# Design review: a minibinder against a Pseudosulfitobacter acyl-CoA transferase

The binder covered a face of the target made of several β-strands and a neighboring helix, where small and hydrophobic side chains lay beside a group of charged and polar ones. The target was an acyl-CoA transferase from Pseudosulfitobacter, or possibly one domain of it. The binder, 83 residues long, met it with its first and third helices.

Target sequence: MQVDLVIARLKANVPALQDRVRGAGDFAALLRSGSEPQAPTFAHVLYAGIVGVGRPALATGAYRQETATGINIMLTIRTSGADGQKALDDVEELEKAILAALCGWAPSEETGVFQFVRSGMVQFQKGVMRWQIDLTITDQLRISQ

Starting binder sequence: SEEALKAAQAEAAKAFPELDALIFKQPDNLDELVEKIKKKAKKLAKKFAKEMDDDEKEEIEEEIDFTVFKKRNVILQVRREAQ

Predicted complex (target, then binder):
């Protein structure tokens, strides 16, 4: 699963995260409990689904369609600063490292590479900033008849 | 033109932080809110419609639909995992 491969890639190539990279279940548990992480940074890798890209190719005995899989990385950044400027500086450096680890990387010989889509702040409350990084990876859907 | 398509994309994207925030709110009326935000994104993109040809207009509409679809999937994934 691309999510597990991304988690492993981030753990191996983004030392600032110090193995604090988890998936959707961990993220959902934090939201349900209302807990905030004690660590200064945390990343959660979320699956954003798959979409068909362009027209499918139809031939006798085969169906082929390019696809794009969405991956979202939610960063949780704890700050003691009143105005959040320190957290913004930290996220800029962290985002650069994350994009360096993922953009242009193919997790297998059979996939395309990860591409940056967009990023931005999605929440900042009580000294905790949430920053989301959206990525896609292309592949091909093939169905034999 | 390509410049108009990029501008429309940037304007439509201004609606997406509101959609992303729904992951934290987990509202009961999620589908209503998602549809409102999708319509808002398309309306923002329309500011550049006169400068786009038919293919570019279709591309921005599909891009918004796919973006909203993917963001809704993230929200629902988190909801299912919280059960």
């Amino acid at each position: 699963m691309q999510v597990d491969l991304v988690i492993a890639r981030l753990k191996a190539n983004v030392p600032a995260l110090q193995d604090r990279v988890r998936g959707a279940g961990d993220f959902a548990a934090l939201l349900r409990s209302g807990s905030e992480p004690q660590a200064p940074t945390f990343a959660h890798v979320l699956y954003a689904g798959i979409v068909g890209v362009g027209r499918p190719a139809l031939a006798t005995g085969a169906y082929r369609q390019e696809t794009a899989t969405g991956i979202n990385i939610m960063l949780t950044i704890r700050t003691s600063g009143a105005d959040g400027q320190k957290a913004l500086d930290d996220v800029e450096e962290l985002e650069k490292a994350i994009l360096a680890a993922l953009c242009g990387w193919a997790p297998s010989e059979e996939t395309g590479v990860f591409q940056f889509v967009r990023s931005g702040m999605v929440q900042f409350q009580k000294g905790v900033m949430r920053w989301q990084i959206d990525l896609t990876i292309t592949d091909q859907l093939r169905i034999s008849q | 033109s390509e410049e108009a398509l990029k501008a429309a994309q940037a304007e439509a994207a201004k609606a997406f932080p509101e959609l992303d925030a729904l992951i934290f709110k987990q509202p009961d009326n999620l589908d209503e809110l998602v549809e409102k935000i999708k319509k808002k994104a398309k309306k923002l993109a329309k500011k550049f419609a006169k400068e786009m040809d038919d293919d570019e207009k279709e591309e921005i509409e599909e891009e918004i639909d796919f973006t909203v679809f993917k963001k809704r999937n993230v929200i629902l994934q988190v909801r299912r995992e919280a059960q």

All structures and binding outcomes here were computed, and none was checked by experiment. In each round, a script made substitutions in the working design, the best binder up to that point.

## Round 1: p.Lys71Glu and p.Asn73Met

Placed in the starting design, p.Lys71Glu and p.Asn73Met were predicted to be strongly unfavorable to binding. On the binder's third helix, Lys71 had formed a salt bridge with target Asp134 while lying near the like-charged Arg118, and Asn73 had rested against target Ala48. The variant had no reliable pose. Glutamate may have been repelled by Asp134, but its effect could not be separated from the methionine's. Both were dropped.

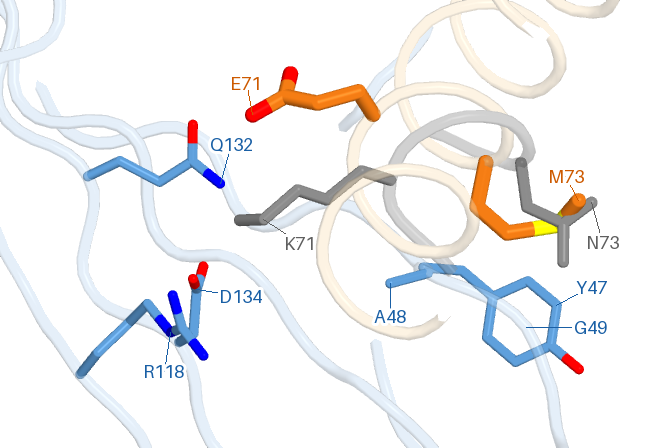
Binder p.Lys71Glu and p.Asn73Met near target Ala48, Arg118 and Asp134, with old side chains in gray, new ones in orange and target residues in blue. These views use one predicted model apiece and draw its polar contacts as dashes; the discussion ignores those that don't recur across predictions.

## Round 2: p.Phe24Val

Following p.Phe24Val, the target was predicted to be bound far worse than by the working design. From the first helix, binder Phe24 had spread across target Phe27, Leu31, Met74, Val122, Gln123 and Arg130. With valine, no convincing complex emerged. A short, branched side chain probably could not cover the surface that the flat ring had, and phenylalanine stayed.

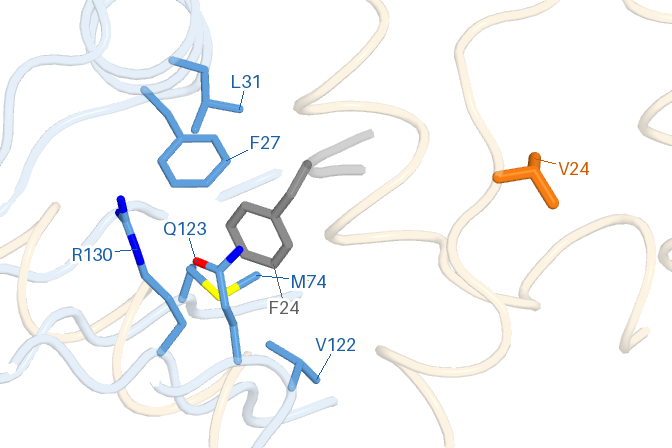
Binder p.Phe24Val, laid onto the earlier pose, among target Phe27, Leu31, Met74 and Val122.

## Round 3: p.Ala21Ile

Judged against the working design, the p.Ala21Ile variant's modelled hold on the target was far looser. Binder Ala21, on the first helix, had only grazed target Val122, and the variant could not be placed with confidence. Isoleucine may have crowded a narrow gap, or its β-branching may have suited the helix less well than alanine did. It was rejected.

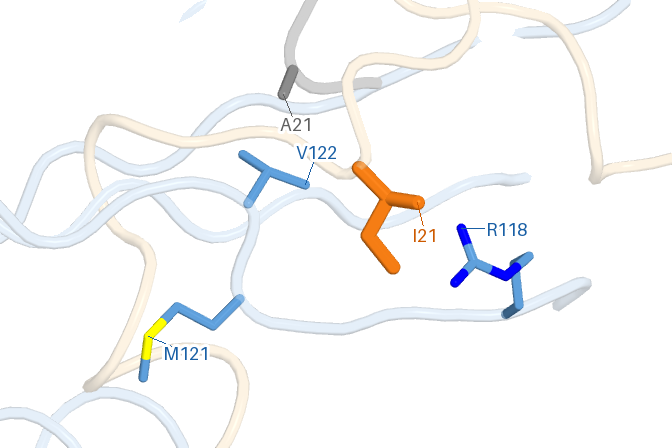
Binder p.Ala21Ile, laid onto the earlier pose, near target Arg118, Met121 and Val122.

## Round 4: p.Phe66Tyr and p.Lys71Tyr

Together, p.Phe66Tyr and p.Lys71Tyr appeared, in the prediction, highly unfavorable to binding. Binder Phe66, on the third helix, had just brushed target Val51 and Gly52, while Lys71 had paired with target Asp134. No dependable pose remained. A neutral tyrosine could not have kept that salt bridge, a plausible cost, although the added hydroxyl at position 66 could also have mattered. Neither was kept.

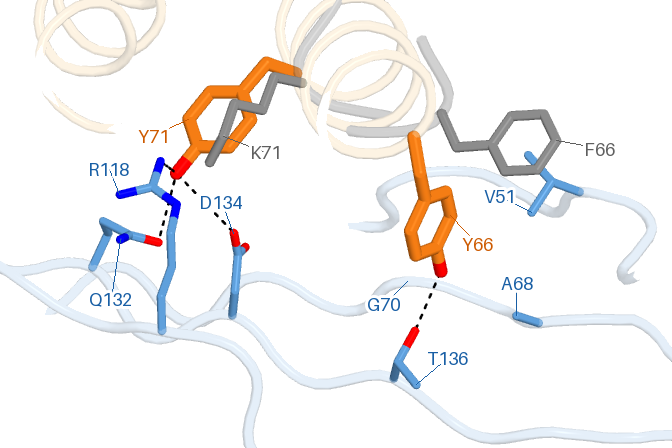
Binder p.Phe66Tyr and p.Lys71Tyr with target Val51, Arg118, Gln132 and Asp134.

## Round 5: p.Ala21Ile and p.Lys71Arg

After p.Ala21Ile and p.Lys71Arg, the target was expected to be bound much more weakly than by the working design. The variant's placement was too uncertain to give contacts. Arginine preserved the positive charge that had faced target Asp134, whereas isoleucine beside target Val122 had already caused a comparable loss alone. This round therefore said little about arginine, and the pair was discarded.

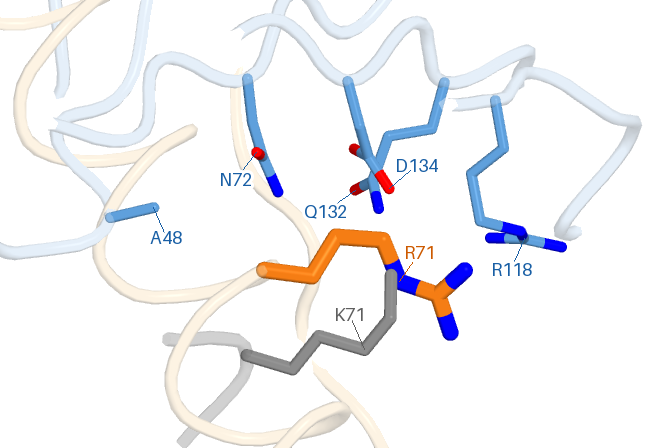
Binder p.Lys71Arg, laid onto the earlier pose, near target Arg118, Gln132 and Asp134.

## Round 6: p.Phe24Ile and p.Val74Asn

Compared with the working design, the variant carrying p.Phe24Ile and p.Val74Asn had a far looser predicted grip. Binder Phe24 had filled the patch around target Met74 and Val122, and binder Val74, on the third helix, had sat against target Leu46, Ala48 and Asn72. No trustworthy pose was found. Losing the ring could have been enough, as in round 2, though a polar amide against leucine and alanine may have added to the cost. Both were dropped.

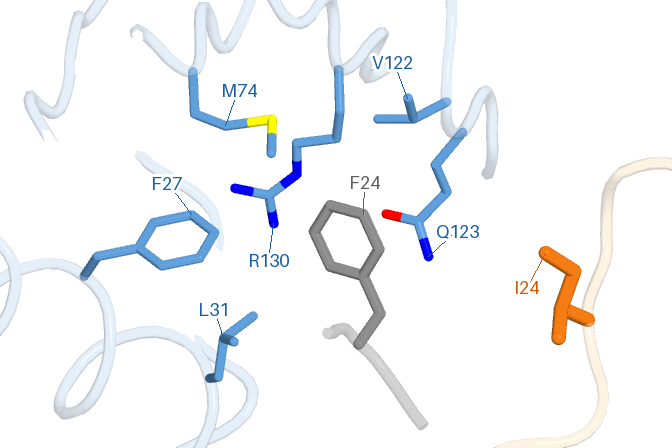
Binder p.Phe24Ile, laid onto the earlier pose, among target Phe27, Met74, Val122 and Arg130.

## Round 7: p.Ala21Val

In the working design, p.Ala21Val was computed to be very unfavorable to binding. Alanine's light touch on target Val122 gave way to a complex with no settled arrangement. Valine was smaller than isoleucine but shared its β-branching, which suggested that even modest branched bulk was unwelcome here. Alanine stayed.

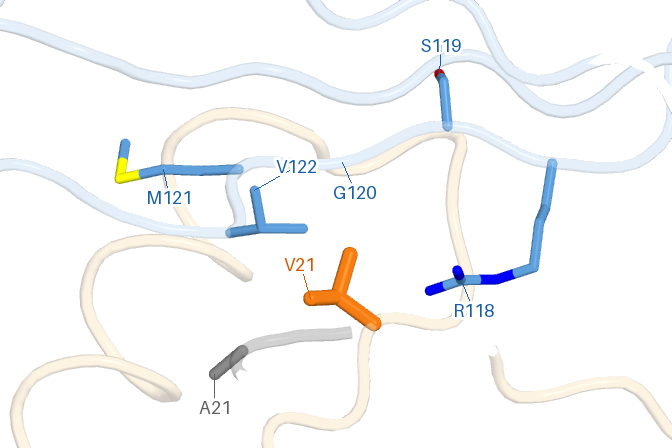
Binder p.Ala21Val, laid onto the earlier pose, beside the target stretch from Arg118 to Val122.

## Round 8: p.Lys70Glu and p.Glu81Gln

With p.Lys70Glu and p.Glu81Gln, the target was predicted to be bound far worse than by the working design. On the third helix, binder Lys70 had leaned on target Ala48, and Glu81 on target Ala24 and Gly25. Neither had formed a salt bridge with the target, and the variant gave no credible pose. A carboxylate at position 70 may have suited the nonpolar surface less than lysine's long hydrocarbon stem, but neither change was isolated. Both were set aside.

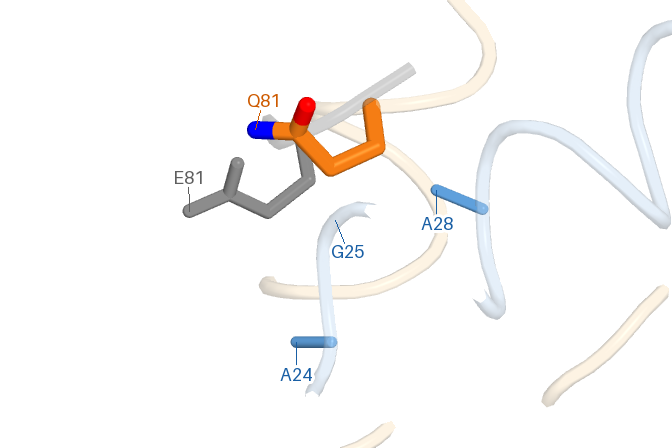
Binder p.Glu81Gln, laid onto the earlier pose, near target Ala24, Gly25 and Ala28.

## Round 9: p.Phe66Arg and p.Val74Met

Measured against the working design's modelled hold, that of the p.Phe66Arg and p.Val74Met variant was firmer. Binder Arg66 lay against target Val51, which phenylalanine had only skimmed. Binder Met74 kept valine's partners, target Leu46, Ala48 and Asn72. Nearby, binder Val78 gained contact with target Leu46, while binder Gln77 lost target Ala24.

Arginine's long stem and methionine's flexible, nonpolar chain may each have fitted the strands more closely, but the gain belonged to the pair. Both entered the working design.

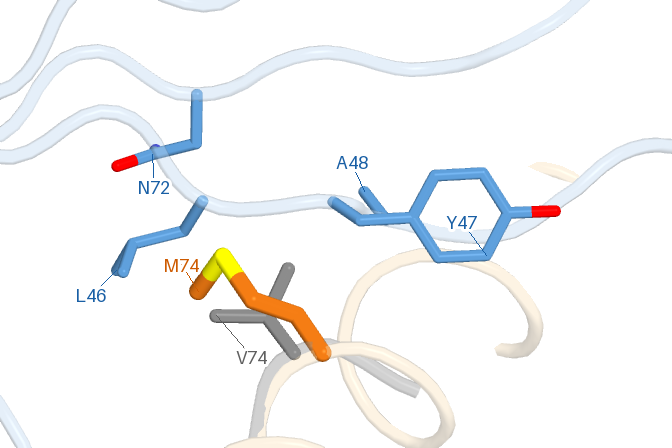
Binder p.Val74Met against target Leu46, Tyr47, Ala48 and Asn72.

## Round 10: p.Phe69Val

Added to the new working design, p.Phe69Val was predicted to favor binding. On the third helix, binder Phe69 had packed against target Val51, and valine did the same. The contacts did not explain the gain, though they suggested that a small nonpolar group was sufficient here. Valine was carried forward.

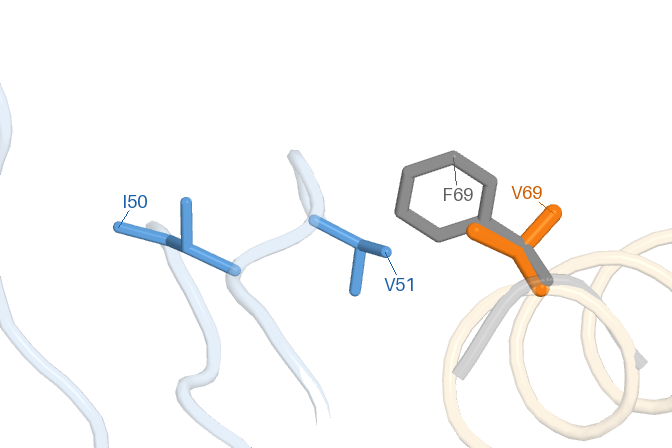
Binder p.Phe69Val beside target Ile50 and Val51.

## Round 11: p.Lys70Phe

Following p.Lys70Phe, the target was expected to be bound better than by the working design. Binder Lys70 had by then touched target Ala48 and Val51. Phenylalanine kept both and extended across target Gly49, Ala68, Thr69, Gly70 and Thr136. These small residues probably left a shallow floor on which a flat ring could lie.

Elsewhere, binder Asn73 gained a hydrogen bond to the backbone of target Ala48, and binder Asp20 was no longer close to the like-charged target Asp134. Binder Phe24 lost contact with target Phe27. Phe70 joined the working design.

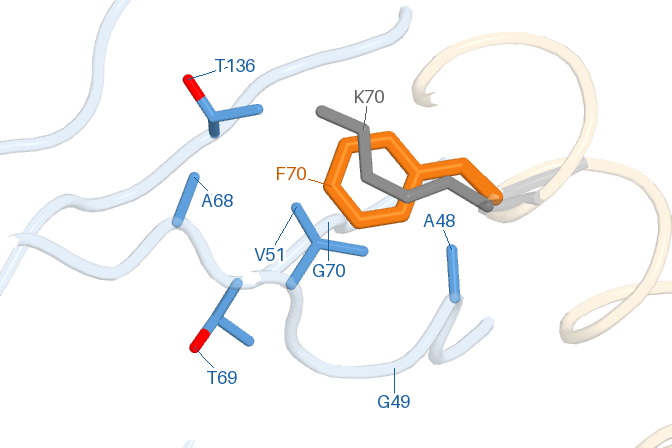
Binder p.Lys70Phe over target Ala48, Gly49, Val51, Ala68, Gly70 and Thr136.

## Round 12: p.Phe24His and p.Gln77Phe

Relative to the working design, the p.Phe24His and p.Gln77Phe variant's computed hold was much looser. Binder Phe24 had been covering target Met74, Val122, Gln123 and Arg130, and binder Gln77, on the third helix, had rested on target Tyr47. The new complex was too uncertain to interpret. Histidine's smaller, more polar ring may have been a poor stand-in, although added bulk at position 77 could also have interfered. Neither was kept.

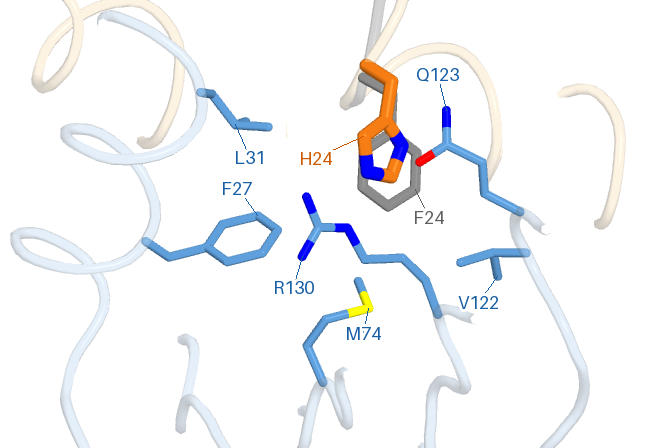
Binder p.Phe24His with target Met74, Val122, Gln123 and Arg130.

## Round 13: p.Phe24Pro

The model found p.Phe24Pro sharply unfavorable to binding in the working design. No reliable pose survived the removal of the phenyl ring from the patch around target Met74 and Val122. Proline offered little reach and, lacking a backbone amide hydrogen, may also have disturbed the first helix. Phenylalanine was retained.

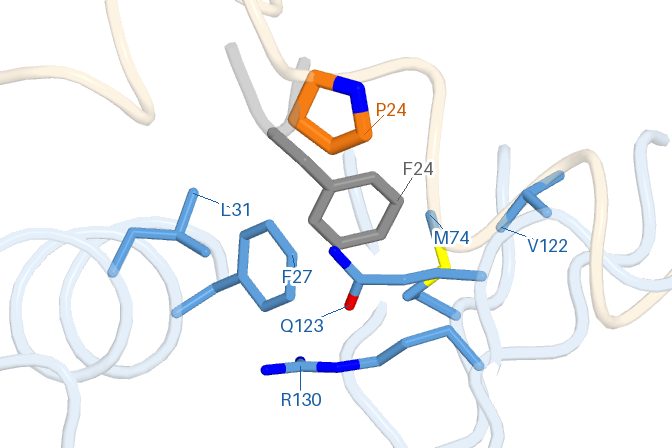
Binder p.Phe24Pro, laid onto the earlier pose, near target Met74, Val122, Gln123 and Arg130.

## Round 14: p.Asp20Lys and p.Gln77Ile

After p.Asp20Lys and p.Gln77Ile, the target was predicted to be bound far less well than by the working design. On the first helix, binder Asp20 had made a salt bridge with target Arg118, a hydrogen bond to Gln132 and contact with Val122. Binder Gln77 had lain against target Tyr47. The variant could not be confidently positioned. Lysine would have faced Arg118 with a like charge, a likely penalty, but isoleucine's share was unknown. Both were rejected.

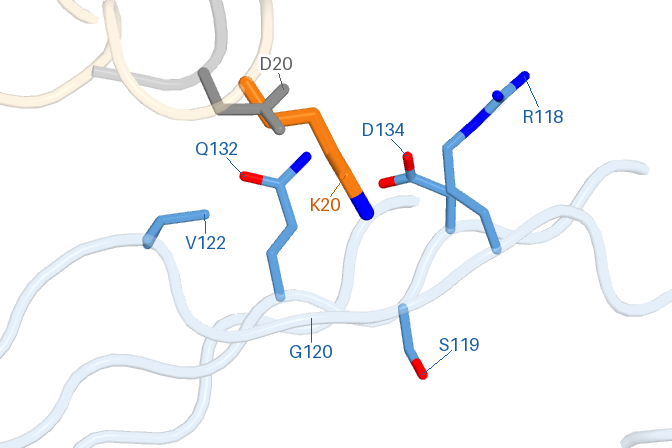
Binder p.Asp20Lys near target Arg118, Val122, Gln132 and Asp134.

## Round 15: p.Phe16Trp and p.Lys71Arg

Judged against the working design, the p.Phe16Trp and p.Lys71Arg variant's predicted hold was neither appreciably firmer nor looser. On the first helix, binder Trp16 packed against target Arg118 as phenylalanine had. Binder Arg71 reproduced lysine's salt bridge with target Asp134, its proximity to Arg118 and the hydrogen bond it had by then formed with Gln132. Both substitutions apparently preserved the relevant chemistry, consistent with isoleucine having caused the loss in round 5. The working design was left unchanged.

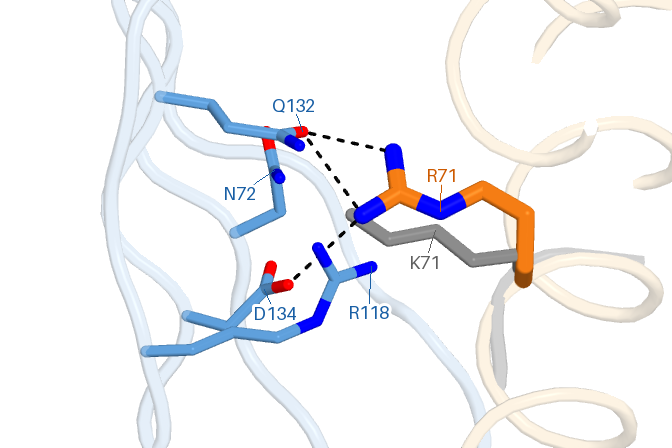
Binder p.Lys71Arg with target Asn72, Arg118, Gln132 and Asp134.

## Round 16: p.Ala82Pro

Placed in the working design, p.Ala82Pro was predicted to be unfavorable to binding. At the end of the third helix, proline kept alanine's backbone hydrogen bond to target Arg32. Farther away, binder Lys71 lost its hydrogen bond to target Gln132, and binder Asp20 again lay near target Asp134. Binder Phe24 regained target Phe27, and binder Met74 reached target Gln132. Proline may have shifted the helix so that the polar losses outweighed the extra packing. Alanine stayed.

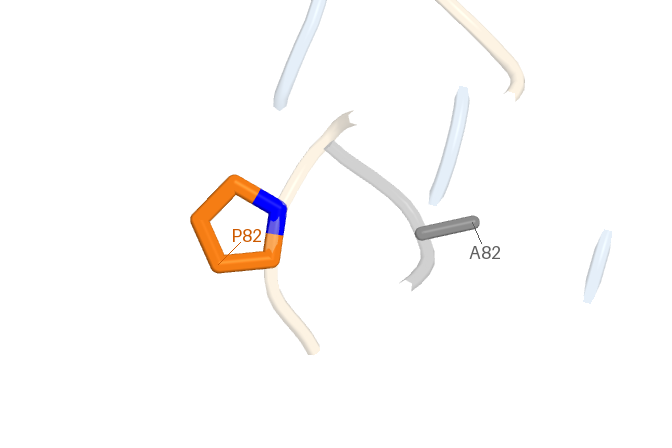
Binder p.Ala82Pro, with the old binder laid onto the new pose and no target residue close enough to draw.

## The final design

The best design was the one from round 11, carrying p.Phe66Arg, p.Phe69Val, p.Lys70Phe and p.Val74Met. It was predicted to bind far better than the starting design, with a confidently modelled interface.

Final binder sequence: SEEALKAAQAEAAKAFPELDALIFKQPDNLDELVEKIKKKAKKLAKKFAKEMDDDEKEEIEEEIDRTVVFKRNMILQVRREAQ

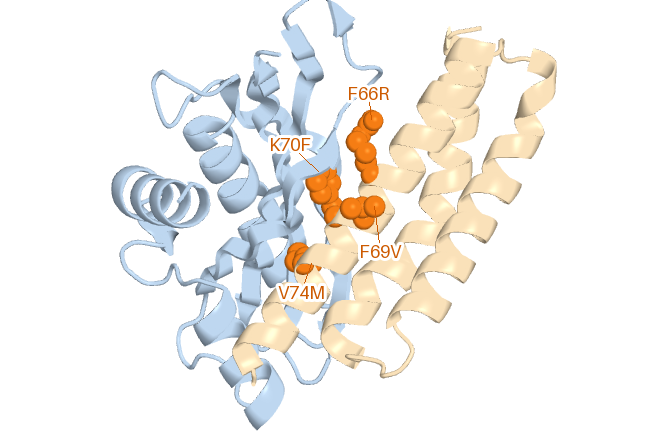
The whole final complex, with the target in pale blue, the binder in pale orange and side chains that differ from the start as orange spheres.

## What the predictions favored

On the first helix, the predictions favored phenylalanine at binder position 24, against target Met74 and Val122, and alanine at 21. They were consistent with an aromatic residue at 16 and an acid at 20, both meeting target Arg118.

On the third helix, they favored an aromatic ring at binder position 70, over the small residues around target Gly49 and Gly70, and valine over phenylalanine at 69. Arginine at 66 and methionine at 74 were favored as a pair, against target Val51 and Leu46 respectively. Lysine or arginine at 71 complemented target Asp134. Binder Ile23, Asn73, Gln77, Val78, Glu81 and Ala82 completed the interface.

The clearest things to avoid, according to the predictions, were β-branched residues at binder position 21, smaller replacements for Phe24 and proline at 82. Reversing the charge at 20, losing the positive charge at 71, and placing an acid at 70 or a polar amide at 74 also looked risky, although each was tested only alongside another substitution.